The target, a bacterial antibiotic biosynthesis monooxygenase: MIWRRRKEMVAVVAKIRVQEGKMEEALKSMRAFLPHVAQEEGTLLYTVNRDPSDPNLMVVIERYRDHAAFQAHASSPQMAEFFGKAQSFIAAPPELMLLEEIASA

The starting binder, a nanobody (VHH): QVQLVESGGGLVQAGGSLRLSCAASGYTDDILQEGWYRQAPGKERELVAGIFVLFGFTYYADSVKGRFTISRDNAKNTVYLQMNSLKPEDTAVYYCAAKPFLNSSTMYWGQGTQVTVSS

In silico complex, binder last:
């Protein structure tokens, strides 16, 4: 795996389409995952959101210190476990926007 | 320079199996997603199977669920498509594709390998 070191903070918007009738299962799985995320040093923000106009859409808004921090989060054993369970409630492949954070307050 | 080289295509009878390989070289960035697409004559290229490289999450088109399996050998930078219970409708050119981490509309594509399933 070849890549350049990135110093910029990384923002992520992840859209997870949940199967009809499975949002409670999805939220339960996400809540079980969040304690591990809270312990990740490079994960600066991790919010799980529901679109009130689309009850089957879960949106995760994330901030990471750099690309390496995102990679550590994404490749963790806990992430693999979450996605193993998620196959039972996800209706479509997750849609990710990986963004370079340019400015913040 | 990024190169994706597919292999393993060929002619097979209906009900048979093939294993496609995609050897990748020259990546300059980490890869977010890899996948297999196919295009039959007169049709648009369609997703067959994909994998989020770091998460290990796999996904499939409905038409191939339960018959095809995507996998990855990280040490070899190689993606596989195990195709079982092949049907004539699976006849197509199969393409390997990769999408890098950076927010880019760029996808890397292989040149394709022909799969022909005879009845």
């Amino acid at each position: 795996m070849i890549w350049r070191r990135r110093k910029e903070m990384v923002a992520v918007v992840a859209k997870i389409r949940v199967q009809e009738g499975k949002m409670e299962e999805a939220l339960k799985s996400m809540r079980a995952f969040l304690p591990h995320v809270a312990q990740e040093e490079g994960t600066l923000l991790y919010t799980v959101n529901r679109d009130p106009s689309d009850p089957n859409l879960m949106v995760v808004i994330e901030r990471y210190r750099d690309h390496a921090a995102f990679q550590a989060h994404a490749s963790s054993p806990q992430m693999a476990e979450f996605f193993g369970k998620a196959q039972s409630f996800i209706a479509a492949p997750p849609e990710l926007m990986l963004l370079e954070e340019i400015a913040s307050a | 320079q990024v190169q994706l080289v597919e292999s393993g295509g060929g002619l097979v009878q209906a009900g048979g199996s093939l294993r496609l390989s995609c050897a990748a070289s020259g990546y300059t960035d980490d890869i977010l997603q890899e996948g297999w697409y196919r295009q039959a004559p007169g049709k648009e290229r369609e997703l067959v199977a994909g994998i989020f490289v770091l998460f290990g999450f796999t996904y499939y088109a409905d038409s191939v669920k339960g018959r095809f399996t995507i996998s990855r050998d990280n040490a070899k930078n190689t993606v596989y498509l195990q195709m079982n219970s092949l049907k004539p409708e699976d006849t197509a050119v199969y393409y390997c594709a990769a999408k890098p981490f950076l927010n880019s509309s760029t996808m890397y594509w292989g040149q394709g390998t022909q799969v022909t399933v005879s009845s």

The site combined helical target residues such as F70, A74 and F83 with a loop bearing I90, P93 and P94 and a strand bearing L96 and L98. The binder met this largely hydrophobic surface mainly through CDR2. Numbered sequentially rather than by an antibody scheme, its F52 lay on target P94 and L96, its L54 on Q71, A74 and S75, and its F55 on A74, F83 and L96. Binder F57 covered target F83, Q87, I90 and P94, and Y59 rested on P93, while F101 of CDR3 met target F70 and L98.

All structures and binding outcomes here came from computational prediction, not measurement. Each design applied a few swaps to the template, meaning the best binder up to that point.

F52L, G56K and F57Y in the binder were predicted to strengthen binding. The smaller L52 kept target P94 but let go of L96, Y57 kept its predecessor's partners except I90, and K56 made no lasting contact. Elsewhere, binder L32 reached target L98 and binder F55 reached F70, so the benefit may have been indirect. No swap could be credited alone, and all three entered the template.

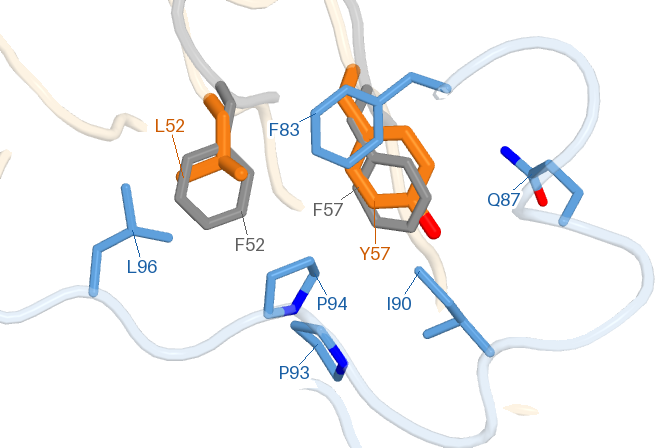
F57Y and F52L near target F83, I90, P94 and L96, with old side chains gray, new ones orange and target residues blue. Only one of the repeated predictions is pictured each time, with dashes for its possible hydrogen bonds; a bond that most other predictions lack is treated as absent in the text.

The design with T28I, D30V and L102E showed essentially no change in predicted affinity. Binder E102 traded packing on target H67 for a salt bridge with R6, V30 settled on target W3, and I28 stayed clear. The new contacts may only have offset what was lost, and the template stood.

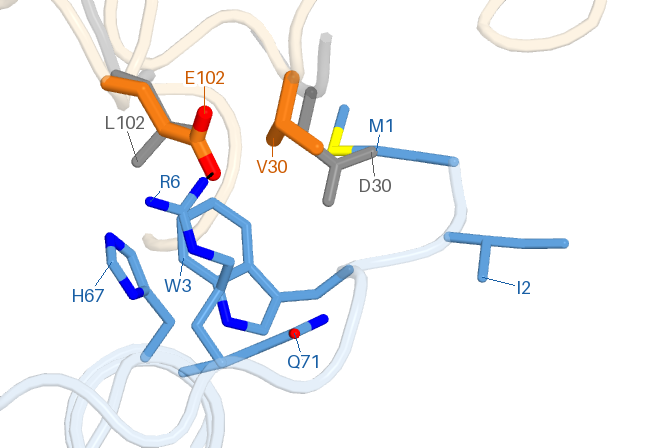
D30V and L102E with target W3, R6, H67 and Q71.

Edited by L52S, L54F and Y57F, the binder was expected to bind far less strongly. It could not be placed reliably, leaving no new contacts to read. Since the starting binder had carried F57, suspicion fell on the small, polar serine facing target P94 or the bulkier ring facing target Q71 and A74.

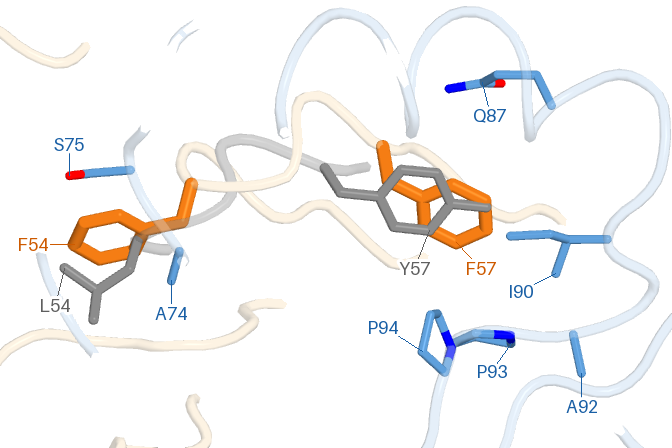
Y57F and L54F with target A74, S75, Q87 and P94.

Here D29G, D30T and Y59F kept modelled binding about steady. Both CDR1 aspartates had only grazed the target, and binder F59 lay on target P93 as the tyrosine had, suggesting that the hydroxyl was dispensable. Extra packing by binder L47, L52 and L54 brought no evident benefit, and the swaps were not kept.

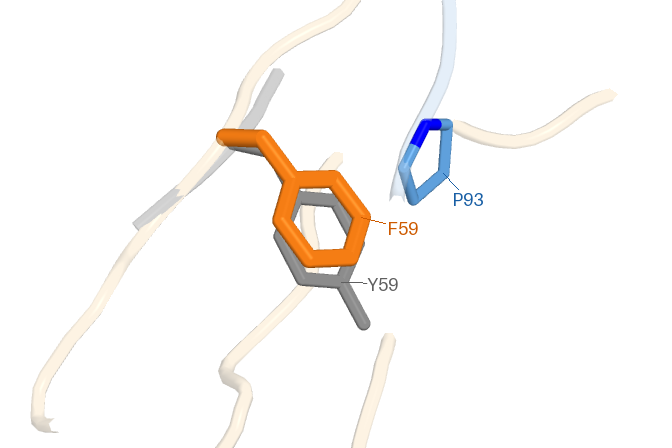
Y59F beside target P93.

With Y57R and F101Y made, binding was predicted to be poorer. The binder shifted, and its R57 kept target F83 and hydrogen-bonded to the backbone of A80, but left Q87 and P94. Binder Y101 added a hydrogen bond to target H67, and binder Q33 bonded to the target backbone at P94 and L96. These polar gains apparently did not repay the disturbed packing.

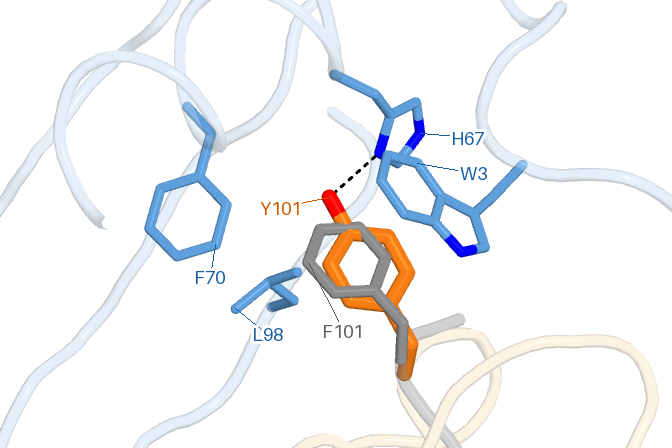
F101Y among target W3, H67, F70 and L98.

L32P, L52M and F55S in the binder greatly weakened computed binding, and no trustworthy complex emerged. The template's F55 had nestled among target F70, A74, M79, F83 and L96, a hydrophobic cluster that serine could hardly fill. That was a plausible cause, although proline also removed the binder leucine lying on target L98.

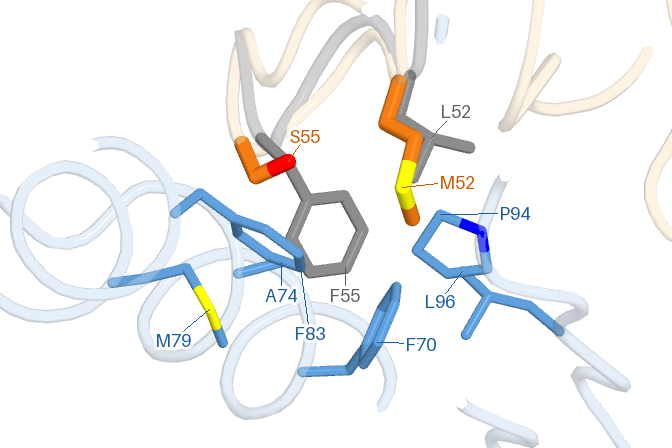
F55S and L52M with target F70, M79, F83 and P94.

The design carrying Y57P, F101D and L102F showed a large loss in predicted affinity, with no dependable placement. Proline removed the binder ring spanning target F83, Q87 and P94, while aspartate brought a charge to where F101 had met target H67, F70 and L98. Burying a carboxylate without a partner is costly, so either swap could have been responsible.

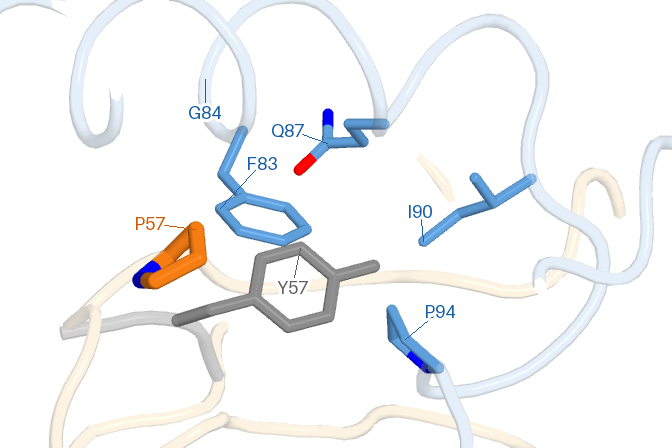
Y57P beside target F83, Q87, I90 and P94.

Once edited by L52K, Y57T and Y59T, the binder was expected to hold the target much less strongly, and its position became uncertain. The old side chains had together covered target P93 and P94. Proline rings make good partners for aromatic and aliphatic groups, and a charged lysine and short threonines probably covered them poorly.

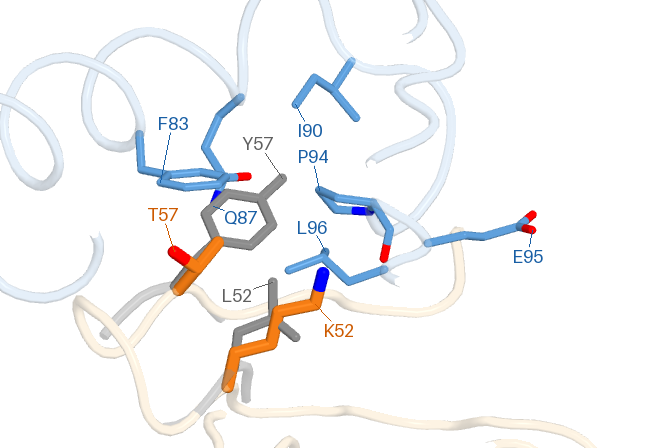
Y57T and L52K, laid onto the template's pose, near target F83, P94 and L96.

Here F55L, Y57G and Y59F sharply lowered predicted binding, leaving no credible arrangement to inspect. Binder F59 had been tolerated earlier, which pointed toward the loss of the rings at 55 and 57. Both had leaned on target F83, and leucine offered less surface while glycine offered no side chain.

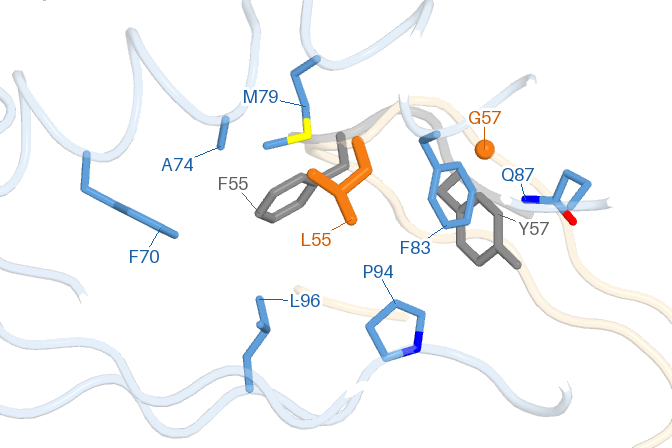
F55L and Y57G with target F70, M79, F83 and P94.

With Y57F and M107I made, modelled binding was comparable. Binder F57 regained target I90 while keeping F83, Q87 and P94, and position 107 stayed off the interface. The ring at 57 thus seemed to matter more than its hydroxyl. The template was left unchanged.

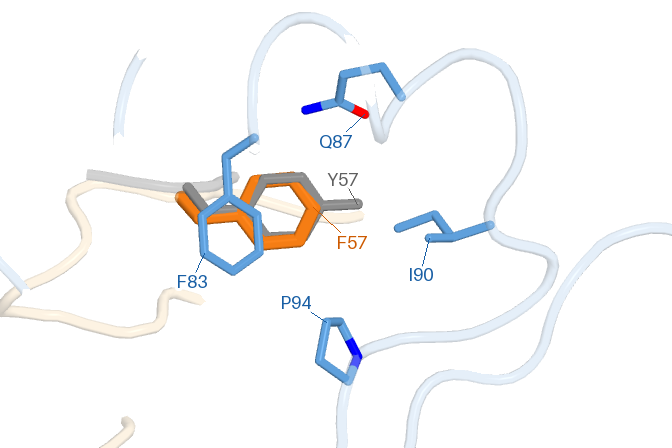
Y57F against target F83, Q87, I90 and P94.

D30Q and F55W in the binder were predicted to weaken binding. W55 touched the same target residues as the phenylalanine, but binder Y57 lost target P94, and Q30 gave up a glancing contact with target Q71. The larger indole may have nudged its neighbours out of place, though other packing was gained and the contacts did not settle the cause.

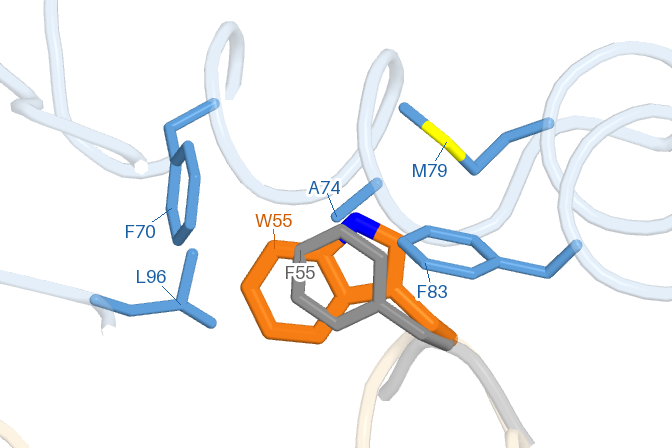
F55W among target F70, A74, M79, F83 and L96.

The Y57H and F101N design, assessed against the target, gave a steep loss in computed affinity and no reliable complex. Both swaps put smaller, more polar groups where binder rings had met hydrophobic surface, around target F83 and P94 for position 57 and F70 and L98 for 101. Such groups probably gained less from leaving water.

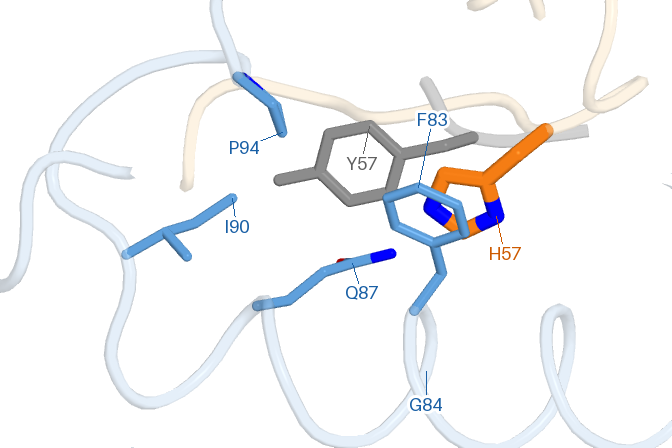
Y57H near target F83, Q87, I90 and P94.

Edited by F55V and Y57F, the binder was expected to bind less strongly. Its V55 still touched target A74, M79 and F83 but fell short of F70 and L96, while its F57 exchanged target P94 for I90. As Y57F had been harmless before, the short valine was the likelier cause.

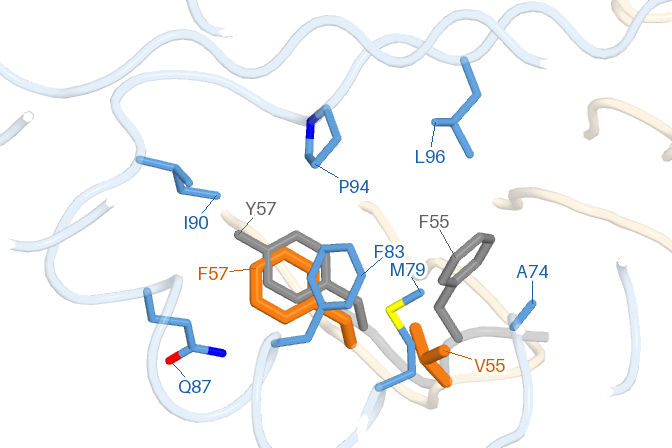
F55V and Y57F with target A74, M79, F83 and I90.

Here F55Y and L102F raised predicted binding. Binder Y55 preserved the contacts with target F70, A74, M79, F83 and L96. Binder F102 extended beyond target H67, the leucine's partner, onto L98 and L99, and binder L54 picked up target F70. Wider coverage of the strand was a reasonable explanation, though the swaps were not tested separately. Both joined the template.

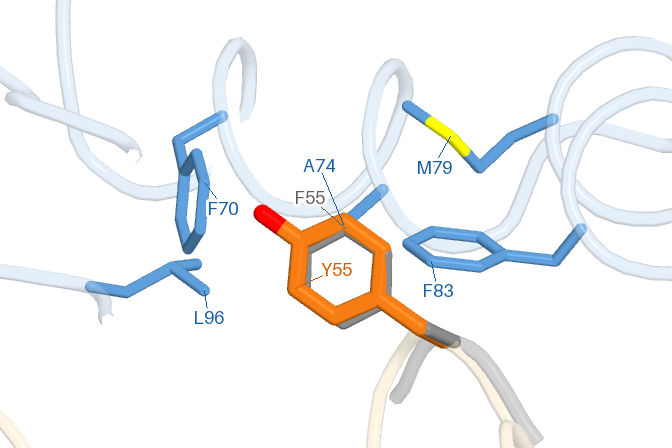
F55Y among target F70, A74, M79, F83 and L96.

With Y57H and F102T made, binding was predicted to be far poorer. Binder H57 held on to target F83 but lost Q87 and P94, and T102 made no stable contact where the ring had covered target H67, L98 and L99. Losing packing on both flanks of the site at once probably explained the size of the drop.

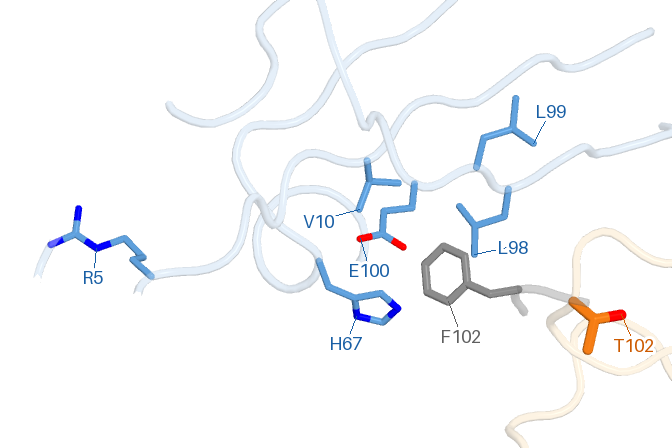
F102T near target R5, H67, L98 and L99.

L54P, K56G and F101P in the binder left computed binding about as it was. P54 kept target F70 and made a backbone hydrogen bond to Q71, position 56 remained out of contact, and P101 retained only target L98. Binder Y57 gained target I90, while L32 and F102 each lost some packing. An aromatic ring at 101 was apparently not essential in this setting, but the swaps were not adopted.

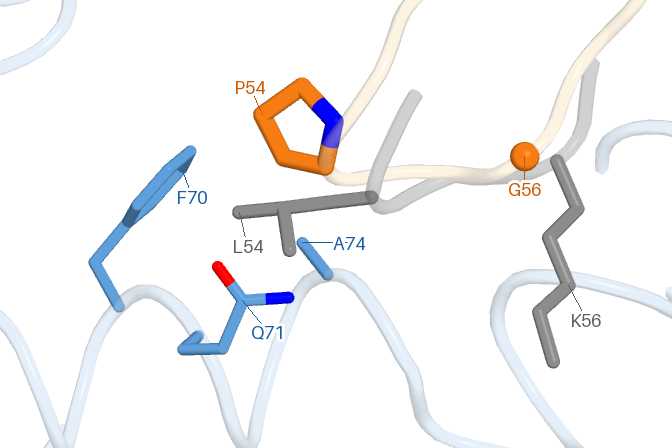
L54P and K56G with target F70, Q71 and A74.

The design with L54G, F101I and S104T showed a loss in predicted affinity. Binder G54 merely brushed the target helix, I101 kept only target L98, and T104 skimmed the strand. Positions 54 and 101 had now both let go of target F70, whereas P54 had held it in the preceding design, which may explain the different result.

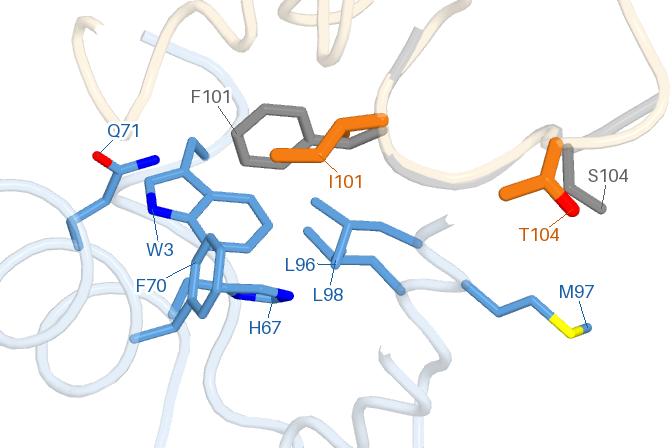
F101I and S104T with target H67, F70, L96 and L98.

After the swaps L32F, Y57P and Y59S, the binder was expected to bind far more weakly and had no well-defined position. Its rings over target F83, P93 and P94 were gone, and a bulkier residue replaced the leucine on target L96 and L98. The result fitted the earlier losses involving position 57 without isolating it.

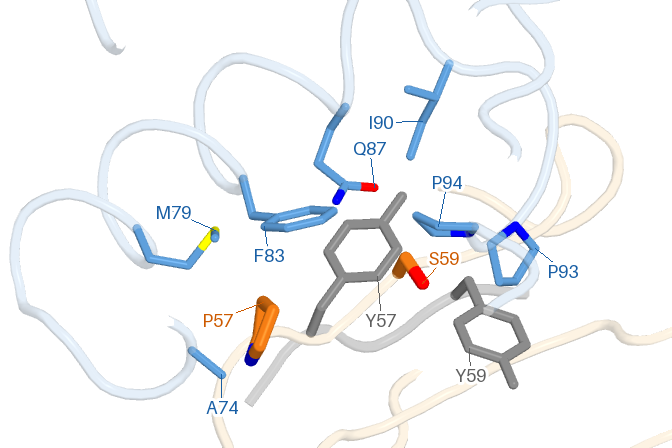
Y57P and Y59S near target F83, Q87, P93 and P94.

Here L54P, Y57F and S104T raised modelled binding, and the design became the template. Binder P54 kept target F70 while releasing Q71 and A74, F57 added target I90, and T104 lightly touched target L96, M97 and L98. Proline may have stiffened CDR2 as phenylalanine extended its packing. Each swap had appeared before without a gain, so the benefit seemed to depend on the combination.

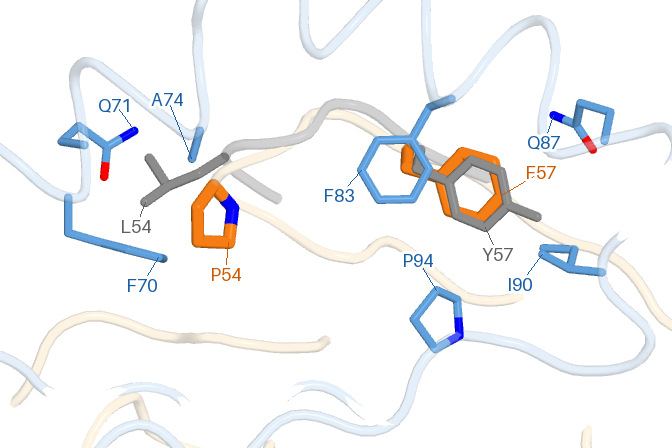
Y57F and L54P with target F70, F83, I90 and P94.

That design was the best overall: QVQLVESGGGLVQAGGSLRLSCAASGYTDDILQEGWYRQAPGKERELVAGILVPYKFTYYADSVKGRFTISRDNAKNTVYLQMNSLKPEDTAVYYCAAKPFFNTSTMYWGQGTQVTVSS

It carried F52L, L54P, F55Y, G56K, L102F and S104T, with position 57 back at phenylalanine. It was predicted to bind far better than the starting binder, with moderate confidence in the interface. In this complex, binder D29 formed a salt bridge with target R5, D30 hydrogen-bonded to target H67, and F102 also reached target R5 and E100.

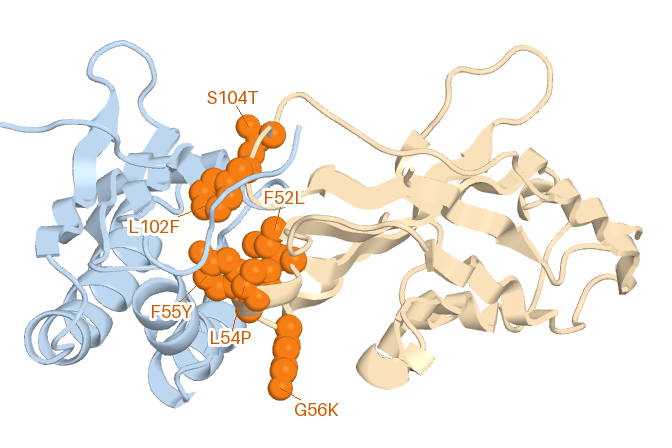
The whole final complex, with the target pale blue, the binder pale orange and side chains that differ from the start as orange spheres.

Against this target, the predictions favored broad hydrophobic packing carried by binder positions 55, 57 and 102. Position 55 did best with tyrosine or phenylalanine among target F70, M79, F83 and L96, position 57 with either ring across target F83, Q87 and P94, and position 102 with phenylalanine on target H67, L98 and L99. In support, the better binders had leucines at 32 and 52, an aromatic ring at 59 over target P93, and proline or leucine at 54 alongside F101 to cover target F70.

The predictions disfavored designs that shrank position 55 or enlarged it to tryptophan, put anything tried other than phenylalanine or tyrosine at 57, or brought polar or charged groups to 52 or 101. Added salt bridges and hydrogen bonds gave no predicted advantage where packing was surrendered. Because the swaps always came in groups, these preferences were inferences from recurring patterns.